Substitutions in a nanobody modelled against the flagellar sigma factor

The target is the bacterial RNA polymerase sigma factor for the flagellar operon: MNSLYTAEGVMDKHSLWQRYVPLVRHEALRLQVRLPASVELDDLLQAGGIGLLNAVERYDALQGTAFTTYAVQRIRGAMLDELRSRDWGAAQRATQRA

The starting nanobody, numbered sequentially like the target, is: QVQLVESGGGLVQAGASLRLSCAASGSLVNARGHIMGWYRQAPGKQRELVAAISASGRTTNYADSVKGRFTISRDRAKNMVYLQMNSLKPEDTAVYYCNFLLIRTDGHYPSWGQGTQVTVSS

Co-folded model of the target and the binder:
Amino acid sequence: MNSLYTAEGVMDKHSLWQRYVPLVRHEALRLQVRLPASVELDDLLQAGGIGLLNAVERYDALQGTAFTTYAVQRIRGAMLDELRSRDWGAAQRATQRA
Amino acid sequence: QVQLVESGGGLVQAGASLRLSCAASGSLVNARGHIMGWYRQAPGKQRELVAAISASGRTTNYADSVKGRFTISRDRAKNMVYLQMNSLKPEDTAVYYCNFLLIRTDGHYPSWGQGTQVTVSS
Repeated sequence: MNSLYTAEGVMDKHSLWQRYVPLVRHEALRLQVRLPASVELDDLLQAGGIGLLNAVERYDALQGTAFTTYAVQRIRGAMLDELRSRDWGAAQRATQRA
Repeated sequence: QVQLVESGGGLVQAGASLRLSCAASGSLVNARGHIMGWYRQAPGKQRELVAAISASGRTTNYADSVKGRFTISRDRAKNMVYLQMNSLKPEDTAVYYCNFLLIRTDGHYPSWGQGTQVTVSS
């Protein structure tokens, strides 16, 4: 990843990371609604955070996709991968309609 | 807070392997909503993500330049995170930093280690 500039004209992942941490929370809450009570929000936050780090690292503005759109895809994918690695049937149902 | 101590760096020949270790301690080390990872910084370059692992150990991410060669893992009971680095190249020469990132609904809180030097000679 390397967007050319942040809003302040500085290229750093800290600014992107800080700006988009709330997106991880939003996506985790959105997914949690469809999951068993045994899945805690913190479990989704840790996984979604990995997705956001991946998005910050790999984002290519030249592809024409907005960072937010790209990041949501990476966050969701990371959370679903976490659920699949725990062998929960709920991960299958969440991917069906997500 | 979280304190991080890296070890395992050194000088090796191209093609060799190293295993880096990061010992985490402190009052927040057991918080469930965190990510640990390895970053590196070569002289004159920005610090870059190498690999990250979720608190559960189940989800990982790798920079493209290290995928297939490096493996991040953790021992949750010992609060250790490891980076197995195989097929090392001169381009991997950098200071490697352990990172603990706590993600909460109100923000995020990074902690950094002091770094361990890895030098790969051609």

All structures and effects described here are model predictions, and none has been tested by experiment.

The first variant, I35W+S54L in CDR1 and CDR2, ranks worse than the starting design. Binder I35 originally lies against target Q46, G49, I50 and L53, while S54 only grazes the surface. The variant has no reliable binding pose, which suggests that the added bulk is hard to accommodate. The starting sequence remains the working design.

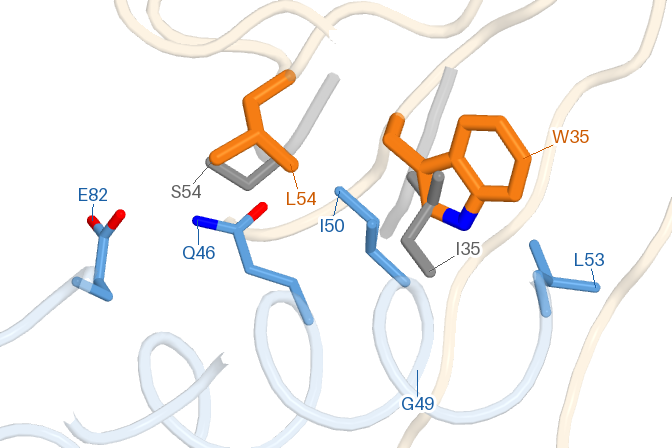
I35W+S54L near target Q46, G49, I50, L53 and E82, with old side chains gray, new ones orange and target residues blue. Each close-up shows one of several predicted models, with close polar atoms joined by dashes; the text follows the consensus of the predictions, so the two can differ.

With I53R+R58Y in CDR2, predicted affinity is essentially unchanged. Binder position 53 only brushes target I50 with either side chain. The tyrosine still rests on target E82, S85 and R86, giving up a hydrogen bond to the S85 backbone but removing a positive charge near R86. These effects may cancel, and neither substitution is kept.

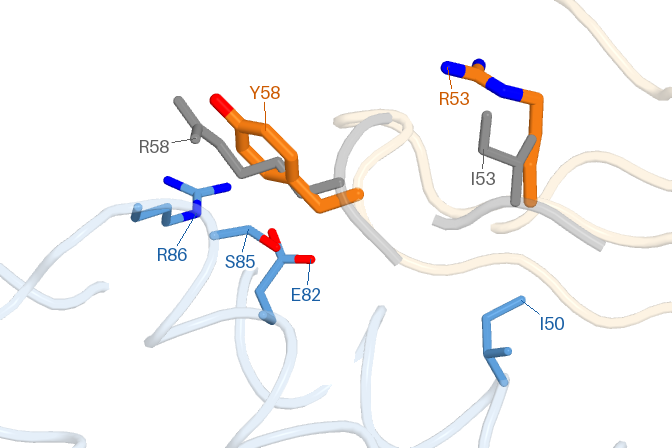
I53R+R58Y with target I50, E82, S85 and R86.

S54T+T59N+G107T, spanning CDR2 and CDR3, ranks far better and becomes the working design. Threonine adds a methyl group, and binder T54 now packs against target Q46 and I50. N59 keeps the hydrogen bond to target E82 but loses contact with I50, and T107 makes no lasting contact. Binder R58 also gains a salt bridge to E82. Closer packing is a plausible cause, although no substitution can be credited separately.

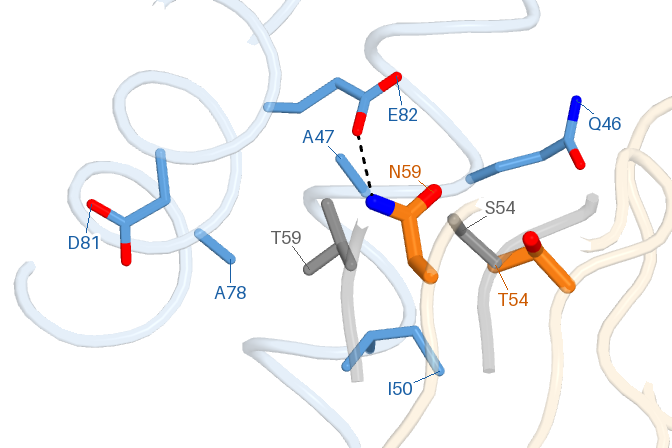
S54T+T59N with target Q46, A47, I50 and E82.

Predicted affinity decreases sharply with I35H+T54A+N59S in CDR1 and CDR2. Binder H35 touches more of the target, adding W17 and L53, but places a polar ring on a largely hydrophobic surface. A54 no longer reaches target I50, while S59 still bonds to E82. The polar ring, the lost packing or both may be responsible.

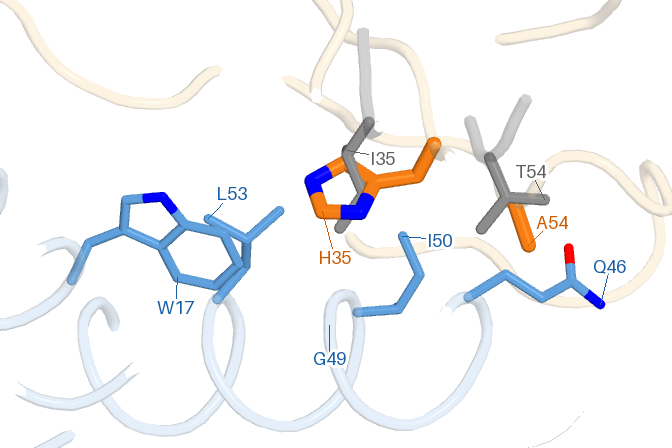
I35H+T54A with target W17, Q46, G49, I50 and L53.

A55D+P110M, in CDR2 and CDR3, ranks worse. Binder M110 extends the proline's contact with target H14 to W17, and D55 still hydrogen-bonds to target Q46, though no longer through the backbone. Binder R32 and S56 lose their backbone bonds to Q46, and R58 loses its salt bridge to E82. The extra packing apparently cannot offset this disruption.

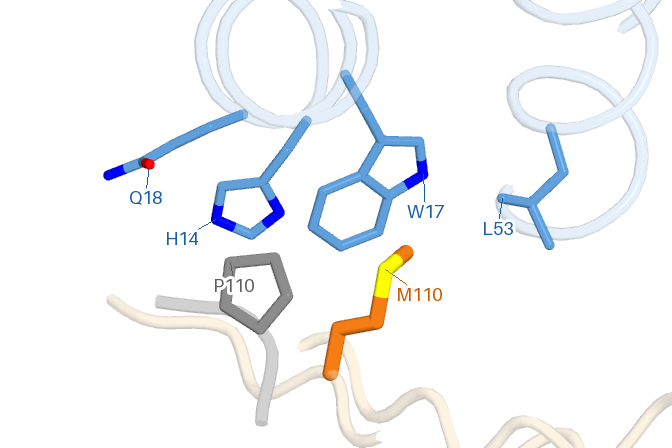
P110M with target H14, W17, Q18 and L53.

Combining I35Y in CDR1 with T54R in CDR2 gives a large decrease in predicted affinity. The nanobody adopts a different pose, with Y35 against target Q46 and I50 instead of G49 and I50. Binder R54 trades the threonine's packing for a salt bridge to target D43. The original arrangement probably lacks room for these larger residues.

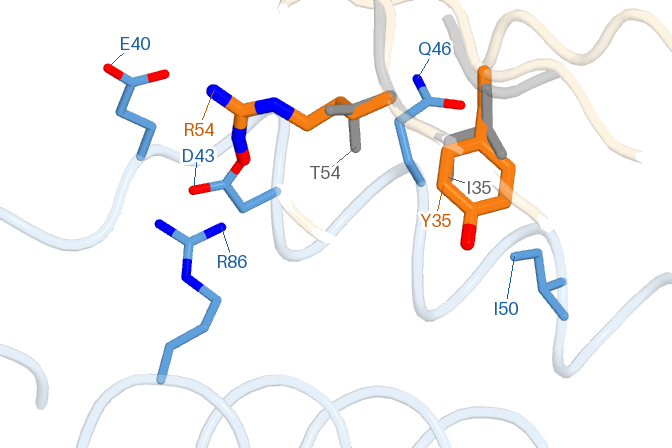
I35Y+T54R with target D43, Q46 and I50, the old binder being overlaid on the new pose.

The single CDR1 substitution I35M ranks far worse. Isoleucine sits against target G49 and I50, whereas methionine leaves the complex without a dependable pose. Since both are hydrophobic, shape seems to matter here. Glycine leaves a shallow patch on a helix, which a compact, branched side chain may fit better than a long, flexible one.

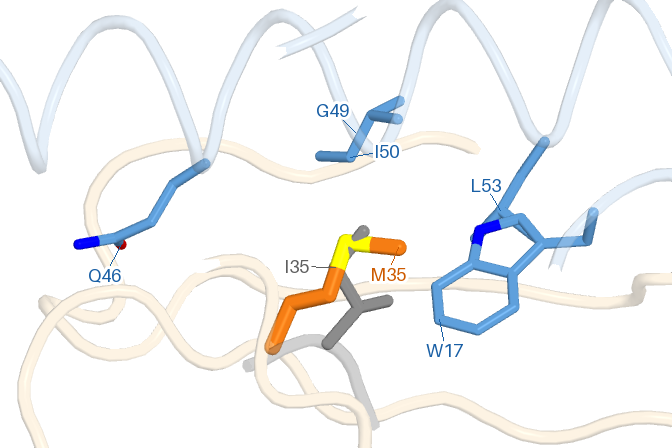
I35M with target W17, Q46, G49, I50 and L53.

T54R alone, in CDR2, also ranks far worse. The arginine keeps contact with target Q46 and forms a salt bridge to E82, but leaves I50. The pose shifts, breaking the backbone bonds from binder R32 and S56 to Q46 and the bond from N59 to E82. The new charge pair appears to be poor compensation for a small residue's close fit.

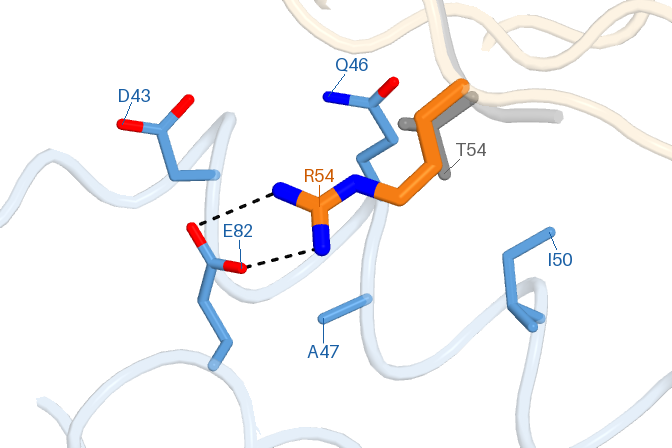
T54R with target Q46, I50 and E82.

Predicted affinity increases with A55H+Y109S, in CDR2 and CDR3, and this variant becomes the working design. Binder H55 keeps the backbone hydrogen bond to target Q46. S109 gives up the tyrosine's packing against target Q18 and only skims H14, while binder I103 loses contact with target L45. These contacts do not explain the gain.

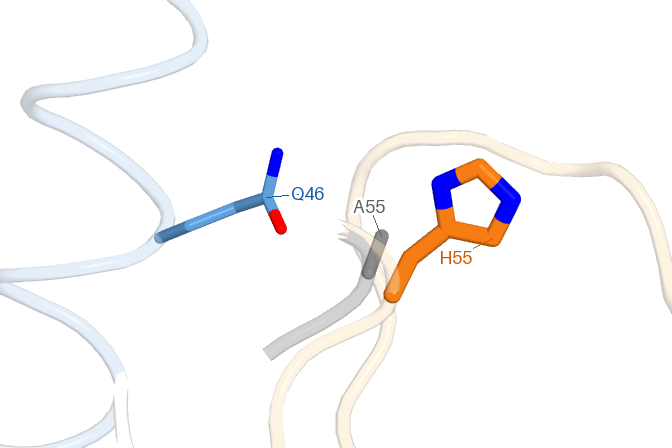
A55H with target Q46.

For S56T+L102M, in CDR2 and CDR3, predicted affinity decreases steeply. Binder T56 retains the serine's hydrogen bonding to target Q46. M102, however, loses the backbone bond to target W17 and barely reaches W17 and V21. Contacts made by binder I103 and R104 change too, so a rearranged CDR3 may be the cause, although S56T cannot be excluded.

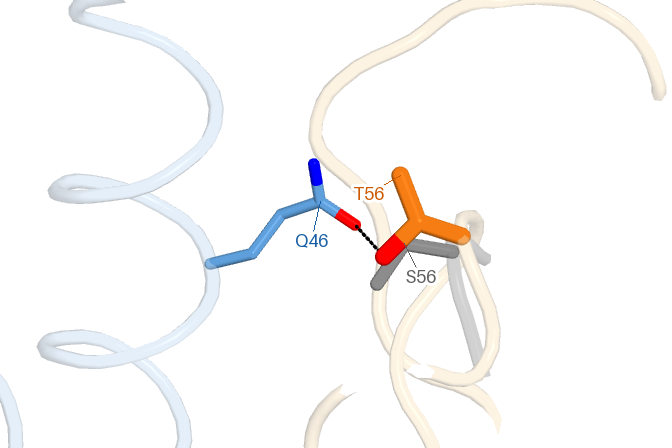
S56T with target Q46.

T105P in CDR3 ranks better and is carried into the working design. The threonine only grazes target V21 and P22, whereas the proline packs against both. Binder I103 also regains target L45 while leaving W17. The nonpolar ring probably suits this hydrophobic patch, and its restricted backbone may steady the loop.

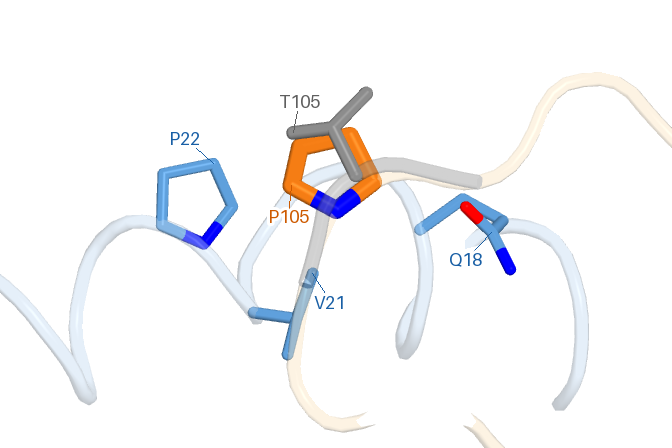
T105P with target Q18, V21 and P22.

The CDR2 pair R58K+N59S decreases predicted affinity. Binder R58 forms a salt bridge with target E82 and a hydrogen bond with S85, whereas lysine pairs with D43 instead and remains near the like-charged R86. S59 keeps the bond to E82 but lacks the packing that N59 makes in the working design against target A47 and I50. Preserving charge and polarity thus seems insufficient.

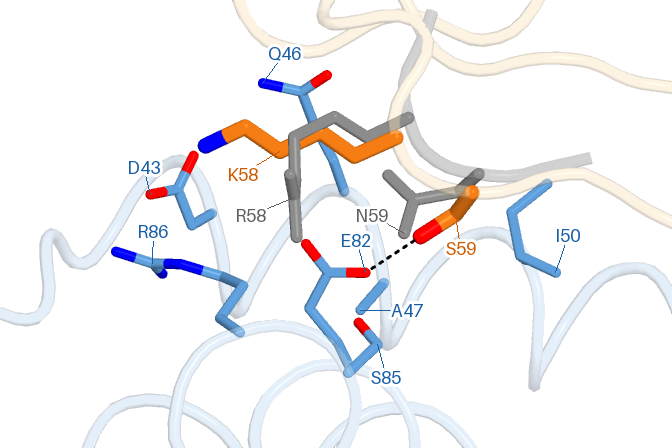
R58K+N59S with target D43, A47, I50, E82, S85 and R86.

T54P+R58T, also in CDR2, ranks worse. Binder P54 packs against target Q46 and I50 as threonine does, but T58 scarcely reaches E82 and loses the bond to S85. The missing arginine interactions are the more visible explanation, though proline may also strain the loop.

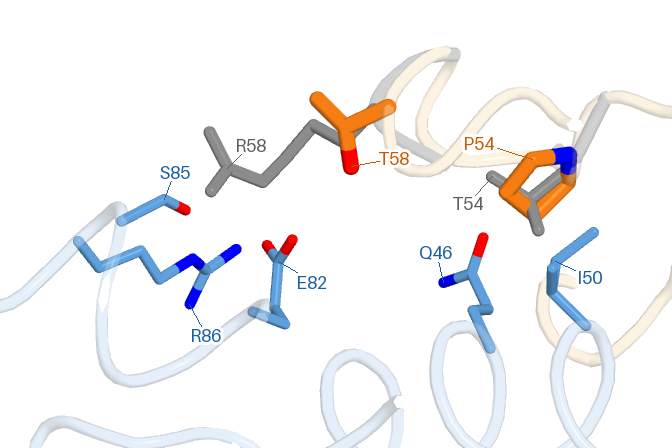
T54P+R58T with target Q46, I50, E82, S85 and R86.

A large decrease in predicted affinity follows R58S+T60S in CDR2. Binder S58 loses the interactions with target E82 and S85, and S60 loses a marginal contact with I50. Given that tyrosine was tolerated at position 58 in an earlier background, reach across this target helix may matter as much as charge.

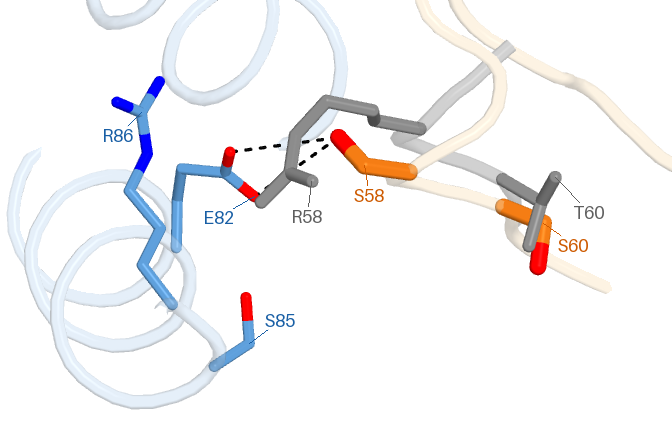
R58S+T60S with target E82, S85 and R86.

I35L+A52M, in CDR1 and CDR2, ranks worse. Binder L35 keeps target I50 and gains W17 and L53, but leaves G49. M52 packs against L53, which alanine hardly touches, and binder I103 loses target L45. The wider hydrophobic contact brings no net benefit, perhaps because the fit over G49 counts for more.

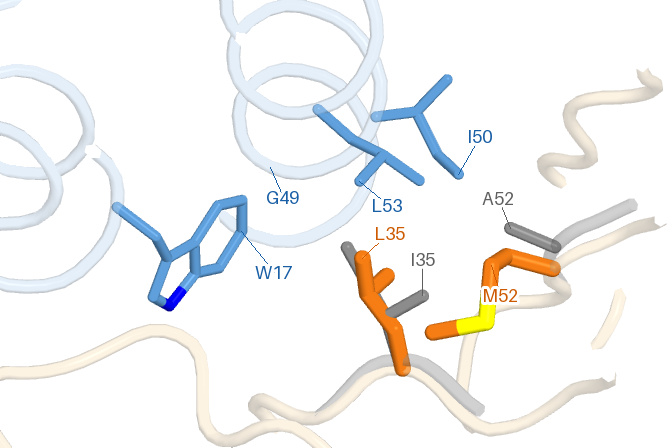
I35L+A52M with target W17, G49, I50 and L53.

With L101F+P110D in CDR3, the design ranks far worse. Binder F101 spreads from target W17 onto Q18 and V21, and D110 replaces packing against H14 with hydrogen bonds to H14 and Q18. The pose shifts, and although CDR3 gains backbone bonds to target R25, the bond from binder L102 to W17 and one from S56 to Q46 are lost. The new contacts seem to displace more useful ones.

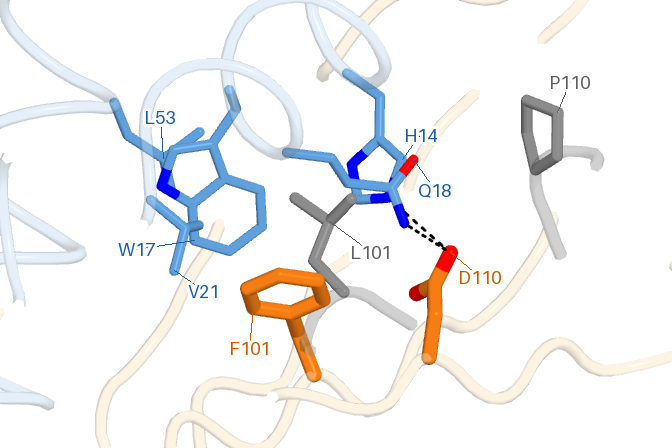
L101F+P110D with target H14, W17, Q18 and V21.

The best design overall is the working design reached with T105P, carrying S54T+A55H+T59N+T105P+G107T+Y109S. It ranks far better than the start, and its interface is predicted with confidence.

Its sequence is: QVQLVESGGGLVQAGASLRLSCAASGSLVNARGHIMGWYRQAPGKQRELVAAITHSGRNTNYADSVKGRFTISRDRAKNMVYLQMNSLKPEDTAVYYCNFLLIRPDTHSPSWGQGTQVTVSS

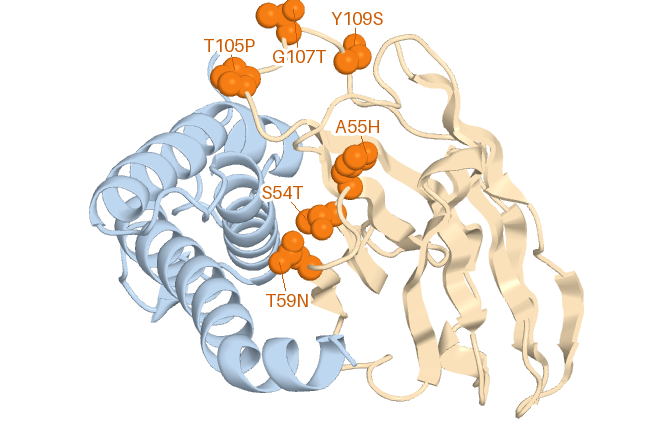
The final complex, with the target pale blue, the binder pale orange and side chains that differ from the start as orange spheres.

The predictions favor a close fit along the target helix bearing Q46, G49 and I50. This means isoleucine at binder position 35, a compact residue such as threonine at 54, and hydrogen bonds from H55 and S56 to Q46. Target E82 is well served by a long arginine at binder position 58 and an asparagine at 59 that also covers A47 and I50. In CDR3, the favored arrangement has L101 and the L102 backbone at target W17, I103 against L45, Q46 and G49, and prolines at 105 and 110 against V21, P22 and H14. Salt bridges from binder R32 to target D42 and from binder D64 to target R58 complete the main contacts.

The predictions argue against replacing binder I35, placing arginine at 54, shortening the side chain at 58 to serine or threonine, or disturbing the bonds to target Q46 and W17. Much of this evidence comes from combined substitutions, with only I35M, T54R and T105P examined alone. Added contacts or salt bridges are not favored when they come with a shift in pose.